Scientist: The target is Immunity protein 50 from Bacillales, possibly just one domain of it: MFIQFDEYELLKLFESEPVTIGEKEAGVFIYSKTDSFGFKLVMTFSIYEKECSLSLNHHSYETPIFDVKLKDVERISCNYKQLKIQRNNSEKCIEAIFKPNFSLNILNL

The starting design is an antibody Fv, numbered sequentially along each chain: VH: EVQLVESGGGLVQPGGSLRLSCAASGFTSSFSALNWVRQAPGKGLEWVSYIFGILDYIYYADSVKGRFTISRDNAKNSLYLQMNSLRAEDTAVYYCARELIDLWSEDGAQMIDYWGQGTLVTVSS VL: DIVMTQSPLSLPVTPGEPASISCRSSQSLQYRKGLYALDWYLQKPGQSPQLLIYLASKRFSGVPDRFSGSGSGTDFTLKISRVEAEDVGVYYCMQNLKGYTFGQGTRLEIK

Predicted complex (target, then binder):
Amino acid sequence: MFIQFDEYELLKLFESEPVTIGEKEAGVFIYSKTDSFGFKLVMTFSIYEKECSLSLNHHSYETPIFDVKLKDVERISCNYKQLKIQRNNSEKCIEAIFKPNFSLNILNL
Amino acid sequence: EVQLVESGGGLVQPGGSLRLSCAASGFTSSFSALNWVRQAPGKGLEWVSYIFGILDYIYYADSVKGRFTISRDNAKNSLYLQMNSLRAEDTAVYYCARELIDLWSEDGAQMIDYWGQGTLVTVSS
Amino acid sequence: DIVMTQSPLSLPVTPGEPASISCRSSQSLQYRKGLYALDWYLQKPGQSPQLLIYLASKRFSGVPDRFSGSGSGTDFTLKISRVEAEDVGVYYCMQNLKGYTFGQGTRLEIK
């Protein structure tokens, strides 16, 4: 199977179109959003490899402030303020809150 | 400064194998891809393969799929192209090239902005 | 697959005069509204290719302003307002919307 996601809900949350790697049919997408303090959250995922990464970036840094690699991803879902990444029938989700500013809940990765 | 240096080219017989290397420096891999692009003598440019990001997303041109394998060693900042079942048509200068994904512009630009000097592969009896 | 066709294949130009190179794709290269996944490269004699224009119309850093790109959909043009001796080489367009495909190249020569 491949990662389940809704591109219209992601567009609403990230407020920008994704960058696609190679071609759209390859199923690799980059979504990003910058908050009012200039921090950029970047989510890259491959629907067929079932892998996702999240990074927090700022143009003052040459490398990400952090980045997290997630494997066995089943679903990426969101609402107007929050992103959830669910792995392999796990009880826990990785969560990113977008409003008022970025906050991640990555307990028990 | 971005630098890309290819090596490993040479003469090989049809059906043989060869491994190309590209030493990369002066940039991070997080939002960039490394590409192989080739140019047959007297001919135009042909894209071969790329590897992107920290999760190593890989794609190949149909002409080399199943015969060539791209890989990367991040500890050495090196890109590799393993070429198997070589044919006369694979004779070319092989370039290593960086592709930047500019997430800081609003355009979402993707561009191959730096190229190495190339290494010659000759497939001949 | 997207086919890229350049014209002319050979372009002799007198120094100081303009040059124009056409590139046509078999499918629309629209990437986003108003943006097209079409790049232009120059390969000078004995050198590796170098990027000139990306997204059909945007000049890469350090590229002289005599180079400009335009076009939309399937039809794209690279213009050089005043050709200089250092502009000699082969010009390639490339699409990066679906895989990567280069045009055949246009050889610009000083006559």
């Amino acid at each position: 199977m491949f990662i389940q996601f809704d591109e219209y809900e992601l567009l609403k949350l990230f407020e920008s179109e994704p960058v696609t790697i190679g071609e759209k049919e390859a199923g690799v997408f980059i979504y990003s959003k910058t908050d009012s303090f200039g921090f950029k959250l970047v989510m890259t995922f491959s629907i067929y490899e079932k892998e996702c990464s999240l990074s927090l970036n700022h143009h003052s840094y040459e490398t990400p402030i952090f980045d997290v690699k997630l494997k066995d991803v089943e679903r990426i879902s969101c609402n107007y303020k929050q992103l959830k990444i669910q792995r392999n029938n796990s009880e826990k989700c990785i969560e990113a809150i977008f409003k008022p500013n970025f906050s991640l809940n990555i307990l028990n990765l | 400064e971005v630098q890309l240096v290819e090596s490993g080219g040479g003469l090989v017989q049809p059906g043989g194998s060869l491994r190309l290397s590209c030493a990369a420096s002066g940039f991070t891999s997080s939002f960039s891809a490394l590409n192989w692009v080739r140019q047959a003598p007297g001919k135009g440019l042909e894209w071969v393969s790329y590897i992107f990001g920290i999760l190593d997303y890989i794609y190949y041109a149909d002409s080399v799929k199943g015969r060539f394998t791209i890989s990367r060693d991040n500890a050495k900042n090196s890109l590799y192209l393993q070429m198997n079942s070589l044919r006369a048509e694979d004779t070319a200068v092989y370039y290593c090239a960086r592709e930047l994904i500019d997430l800081w512009s609003e355009d979402g630009a993707q561009m191959i902005d730096y190229w190495g000097q190339g290494t010659l592969v000759t497939v001949s009896s | 697959d997207i086919v890229m066709t350049q014209s002319p294949l050979s372009l002799p130009v007198t120094p100081g005069e303009p040059a124009s190179i056409s590139c046509r794709s078999s499918q629309s290269l629209q990437y986003r509204k108003g943006l097209y996944a079409l790049d232009w490269y120059l390969q000078k004699p004995g050198q590796s290719p170098q990027l000139l224009i990306y997204l059909a119309s945007k000049r890469f850093s350090g590229v002289p302003d005599r180079f400009s790109g335009s076009g939309s959909g399937t039809d794209f043009t690279l213009k050089i307002s005043r050709v200089e001796a250092e502009d000699v080489g082969v010009y390639y367009c490339m699409q990066n919307l679906k895989g990567y495909t280069f045009g055949q190249g246009t050889r610009l020569e000083i006559k």

How does it sit?

Colleague: The structures and binding effects here all come from computation, not measurement. Heavy-chain CDR-H2 and CDR-H3 lie across the target's strands, covering Ile21, Val28, Ile30 and Val42, with heavy-chain Phe31 alongside. Light-chain Arg32 reaches the target's loop at Glu17.

Scientist: Take lysine in place of heavy-chain Leu55, with isoleucine in place of heavy-chain Tyr57. Is less affinity predicted?

Colleague: Yes, less. Leu55 rests against the target's Glu51, Cys52, Ser53 and Lys69, and Tyr57 against its Val28 and Ser46. The variant has no reliable pose, and neither mutation can be blamed alone.

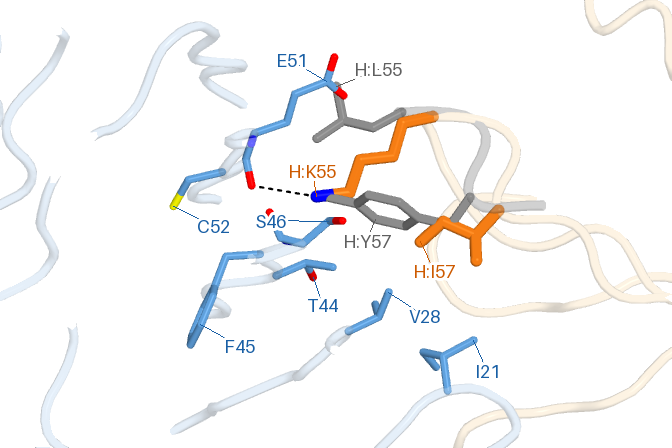
Heavy-chain Lys55 and Ile57 near the target's Val28, Glu51 and Cys52, with old side chains gray, new ones orange and target residues blue. Each close-up shows one of several predicted models, with close polar atoms joined by dashes; the discussion ignores those that don't recur across predictions.

Scientist: Suppose phenylalanine stands in place of light-chain Tyr100. Is a poorer binder predicted?

Colleague: No, one about as good. Tyrosine only grazes the target's Gly22 and phenylalanine makes no lasting contact, so the hydroxyl seems dispensable.

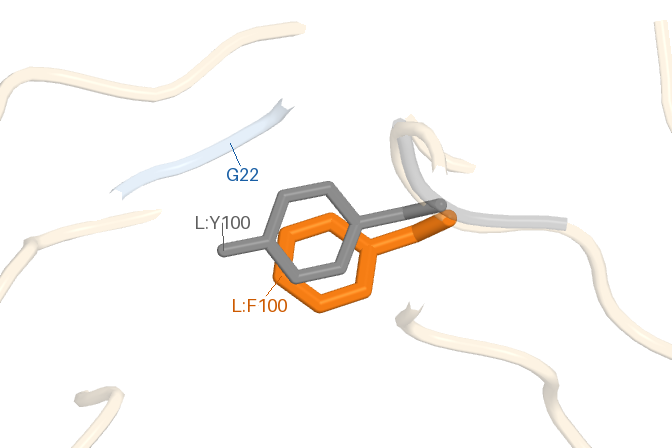
Phenylalanine in place of light-chain Tyr100, beside the target's Gly22.

Scientist: Is isoleucine in place of light-chain Leu97 modelled as worse at binding?

Colleague: No, they're comparable. Both merely brush the target's Gly22 and Glu23, which probably leaves their shape unimportant.

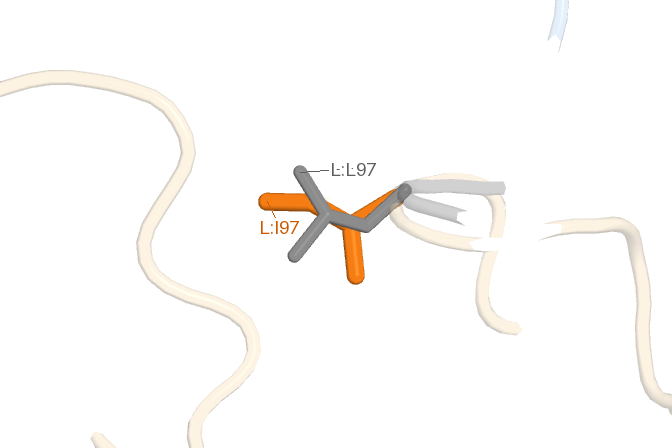
Isoleucine in place of light-chain Leu97, with no target residue near enough to draw.

Scientist: What affinity change is expected for glutamine in place of light-chain Arg32?

Colleague: A decrease. Arginine lies against the target's Glu17 and hydrogen-bonds to its backbone, while glutamine hardly reaches it. That acidic spot likely suits a long, positive side chain.

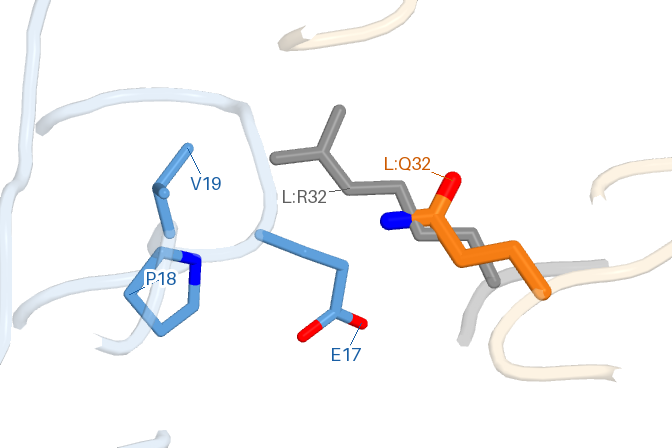
Glutamine in place of light-chain Arg32, by the target's Glu17, Pro18 and Val19.

Scientist: Does leucine in place of heavy-chain Phe52 retain less predicted affinity?

Colleague: No, it holds more, and this variant becomes the current lead. Phenylalanine presses on the target's Ile21 and Ile30, whereas leucine only skims its Ile21, Val28 and Thr44. Heavy-chain Ile54 and Leu55 gain packing on the target's Thr44 and Phe45, respectively, though hydrogen bonds to its Gly22 and Lys69 go. Perhaps the smaller side chain lets the loop settle differently.

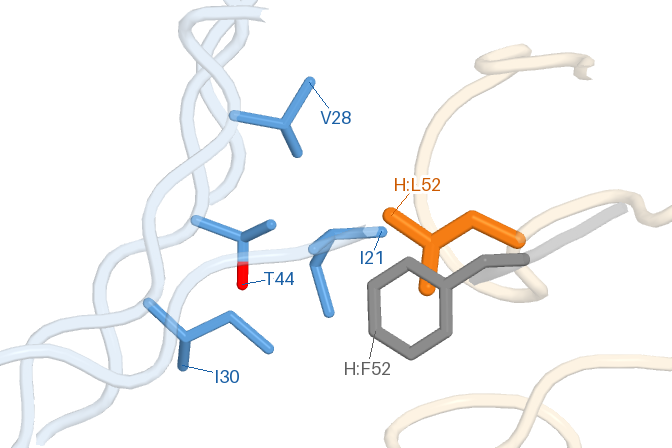
Leucine in place of heavy-chain Phe52, among the target's Ile21, Val28, Ile30 and Thr44.

Scientist: With serine in place of heavy-chain Asp56, would we expect a poorer binder?

Colleague: No, much the same. Aspartate forms a salt bridge with the target's Lys69 but sits near its like-charged Glu51. Serine trades both for hydrogen bonds to Glu51, and the effects may cancel.

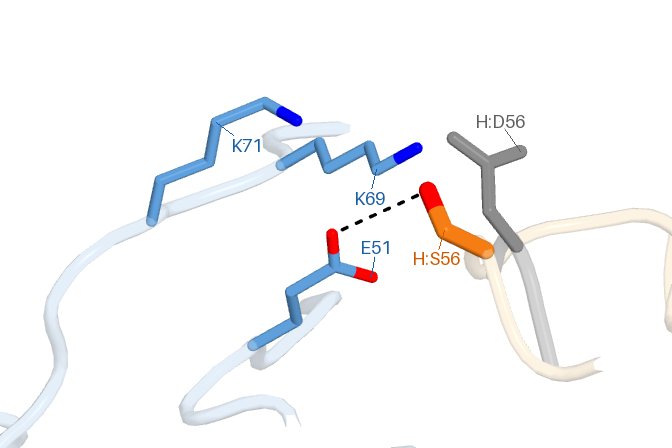
Serine in place of heavy-chain Asp56, near the target's Glu51 and Lys69.

Scientist: Is predicted binding worse with isoleucine in place of heavy-chain Ser30 and glutamine in place of heavy-chain Leu103?

Colleague: Yes, worse. Either residue at 30 touches the target's Pro64. Gln103 keeps the backbone hydrogen bond to the target's Lys40, but leaves its Ile30 and Val42 for Asn57. Light-chain Arg32 also loses the salt bridge to the target's Glu17 that it has in the current lead. Lost hydrophobic packing is a plausible cause, though the trial doesn't separate the mutations.

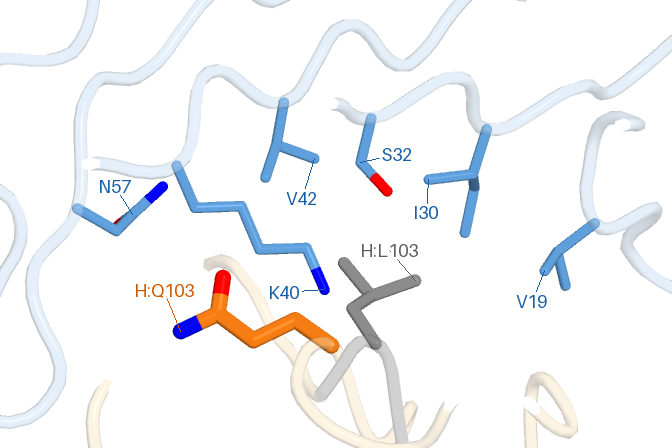
Glutamine in place of heavy-chain Leu103, near the target's Ile30, Lys40, Val42 and Asn57.

Scientist: What is the expected affinity change for arginine in place of heavy-chain Tyr57?

Colleague: A drop. Tyrosine covers the target's Ile21 and Val28. Arginine keeps Val28 and adds a salt bridge to the target's Glu49 and a hydrogen bond to its Ala26 backbone, but leaves Ile21. Exposed polar contacts compete with water, and apparently don't make up for the ring.

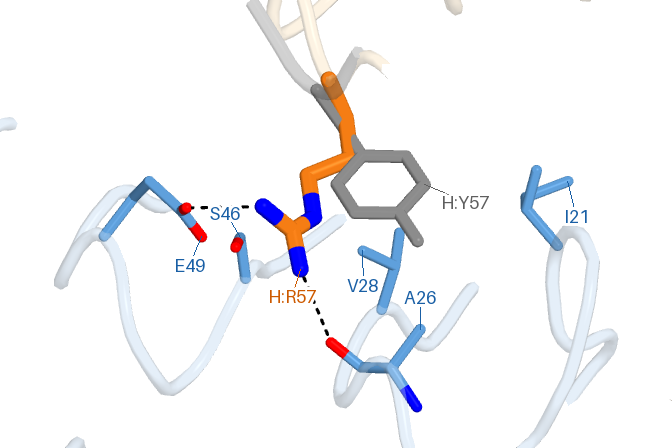
Arginine in place of heavy-chain Tyr57, near the target's Ile21, Ala26, Val28 and Glu49.

Scientist: Is glycine in place of light-chain Arg32 predicted to retain less affinity?

Colleague: Yes, it retains less. Arginine's salt bridge to the target's Glu17 and hydrogen bond to its Pro18 backbone both vanish. As with glutamine, reach and charge seem to be missed.

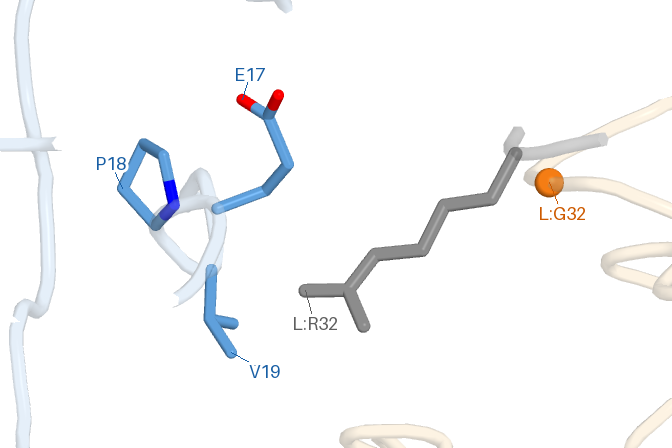
Glycine in place of light-chain Arg32, by the target's Glu17 and Pro18.

Scientist: Suppose we have phenylalanine in place of heavy-chain Leu55. Is the modelled binder poorer?

Colleague: Yes, far poorer. Both touch the target's Thr44, Glu51, Ser53 and Lys69, but the ring exchanges its Phe45 for Cys52, and heavy-chain Asp56 loses its salt bridge. Such similar contacts hardly explain so large a fall, though the ring may be too bulky.

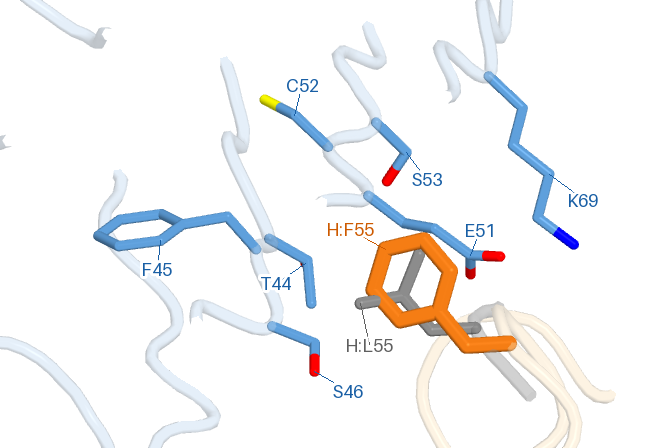
Phenylalanine in place of heavy-chain Leu55, among the target's Thr44, Phe45, Glu51 and Cys52.

Scientist: Is computed binding worse with glutamate in place of heavy-chain Asp56 and valine in place of light-chain Leu97?

Colleague: No, it's comparable. Glutamate holds no stable contact, shedding both the attraction to the target's Lys69 and the repulsion from its Glu51. Valine, like leucine, just brushes the target's Gly22 and Glu23.

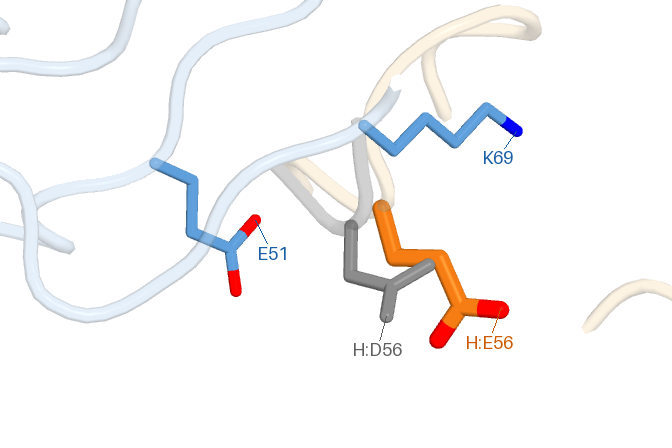
Glutamate in place of heavy-chain Asp56, near the target's Glu51 and Lys69.

Scientist: How is affinity expected to change with glutamate in place of heavy-chain Leu55?

Colleague: It falls sharply. Leucine fits against the target's Thr44, Phe45 and Glu51, while the variant yields no trustworthy pose. A charge would likely be costly to bury there, especially beside another glutamate.

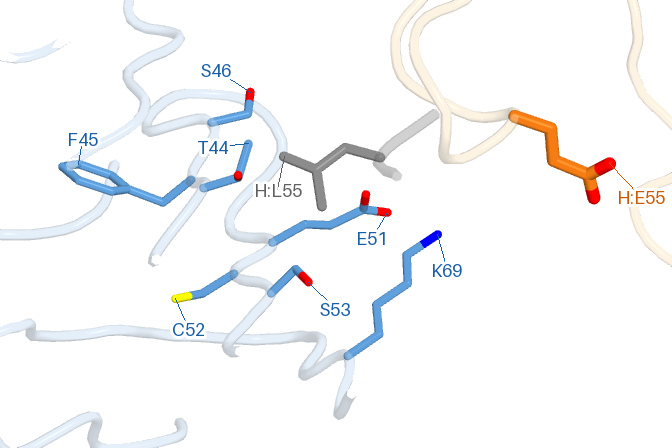
Glutamate in place of heavy-chain Leu55, overlaid on the earlier design's pose near the target's Thr44, Phe45 and Glu51.

Scientist: Does serine in place of light-chain Asn96 leave less predicted affinity?

Colleague: No, about the same. Asparagine scarcely meets the target's Gly22 and serine has no steady contact, so there seems little to lose.

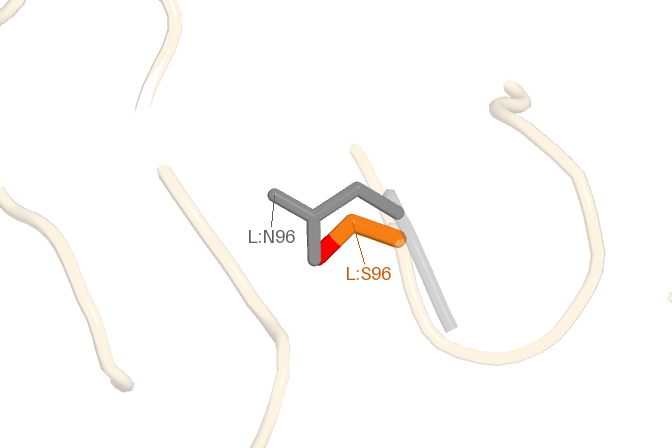
Serine in place of light-chain Asn96, with no target residue within drawing range.

Scientist: Would arginine in place of heavy-chain Gln110 make a poorer binder in the predictions?

Colleague: No, about as good as before. Both lie on the target's Val19 and hydrogen-bond to its Thr20 backbone, a job that evidently suits either long donor side chain.

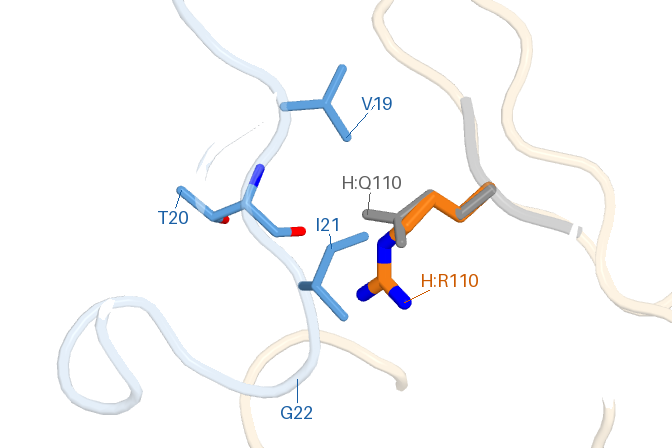
Arginine in place of heavy-chain Gln110, by the target's Val19 and Thr20.

Scientist: Is threonine in place of heavy-chain Asp56 predicted to be worse at binding?

Colleague: No, it's better, and it joins Leu52 in the current lead. Like serine, it replaces aspartate's mixed charge contacts with hydrogen bonds to the target's Glu51, but it also packs against the target's Glu49. Since serine only breaks even, the extra methyl group probably matters.

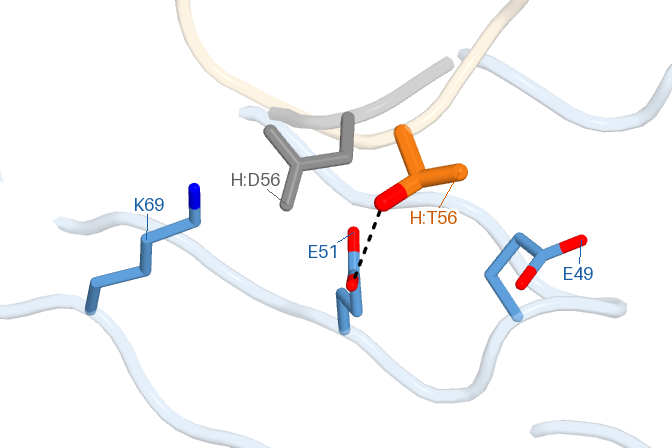
Threonine in place of heavy-chain Asp56, near the target's Glu49, Glu51 and Lys69.

Scientist: What change in affinity is expected from tryptophan in place of heavy-chain Phe31 and histidine in place of heavy-chain Leu103?

Colleague: A large decrease. Tryptophan keeps phenylalanine's contact with the target's Val42 but loses its Asn57. Histidine retains the backbone hydrogen bond to the target's Lys40, without leucine's packing on Ile30, Lys40 and Val42. That echoes the Gln103 trial, but again either mutation could be responsible.

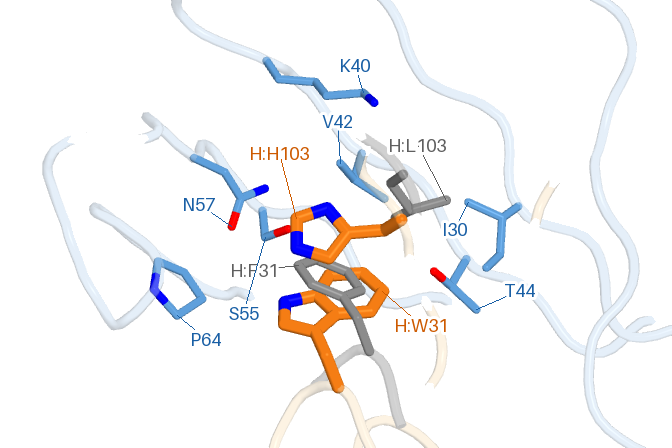
Heavy-chain Trp31 and His103, near the target's Ile30, Lys40, Val42 and Asn57.

Scientist: With glutamine in place of heavy-chain Gly108 and tyrosine in place of heavy-chain Met111, is less affinity predicted?

Colleague: No, more, so both enter the current lead. Glycine barely reaches the target's Val19, whereas glutamine rests on it and hydrogen-bonds to the target's Ser32. Neither residue at 111 has a steady target contact. Glutamine offers the visible explanation, but tyrosine could help indirectly.

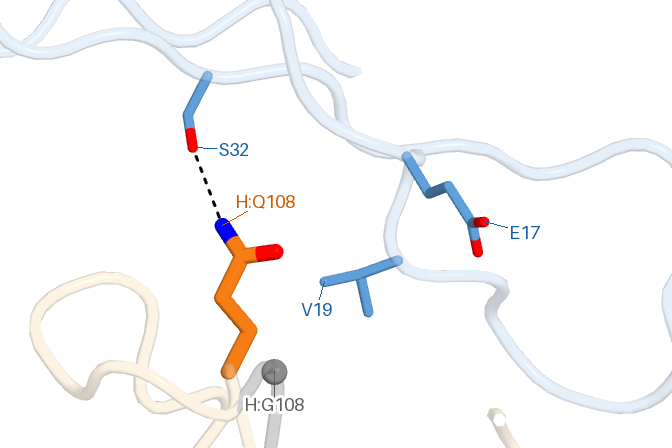
Glutamine in place of heavy-chain Gly108, near the target's Val19 and Ser32.

Scientist: Which design comes out best overall?

Colleague: The one carrying heavy-chain Leu52, Thr56, Gln108 and Tyr111: VH: EVQLVESGGGLVQPGGSLRLSCAASGFTSSFSALNWVRQAPGKGLEWVSYILGILTYIYYADSVKGRFTISRDNAKNSLYLQMNSLRAEDTAVYYCARELIDLWSEDQAQYIDYWGQGTLVTVSS VL: DIVMTQSPLSLPVTPGEPASISCRSSQSLQYRKGLYALDWYLQKPGQSPQLLIYLASKRFSGVPDRFSGSGSGTDFTLKISRVEAEDVGVYYCMQNLKGYTFGQGTRLEIK

It is predicted to bind far better than the start, with moderate confidence in the modelled interface.

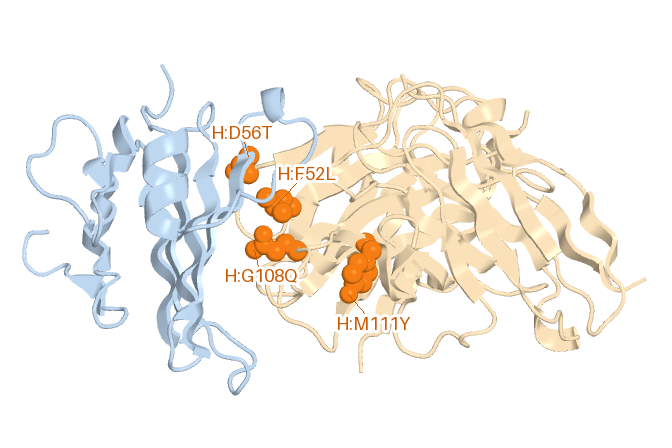
The whole final complex, with the target pale blue, the binder pale orange and side chains that differ from the start as orange spheres.

Scientist: So what does this target want from a binder?

Colleague: The predictions favor well-fitted hydrophobic side chains over its strands: heavy-chain Leu55 against the target's Thr44 and Phe45, heavy-chain Tyr57 over its Ile21 and Val28, and leucine rather than phenylalanine at heavy-chain 52. Heavy-chain Phe31 and Leu103 look worth keeping over the target's Val42, although they change only in paired mutations. Heavy-chain Ile101 and Trp104 also pack at the interface but are untested.

Around that core, the predictions favor heavy-chain Thr56 at the target's Glu51, light-chain Arg32 at its Glu17, and long polar side chains by its Val19: glutamine or arginine at heavy-chain 110, and probably glutamine at 108, which is tried only alongside Tyr111. Light-chain 96, 97 and 100 tolerate conservative mutations without gain. The things to avoid are charge or extra bulk at heavy-chain 55, trading the ring at heavy-chain 57 for a salt bridge, a short, neutral replacement for light-chain Arg32 and, more tentatively, polar residues at heavy-chain 103.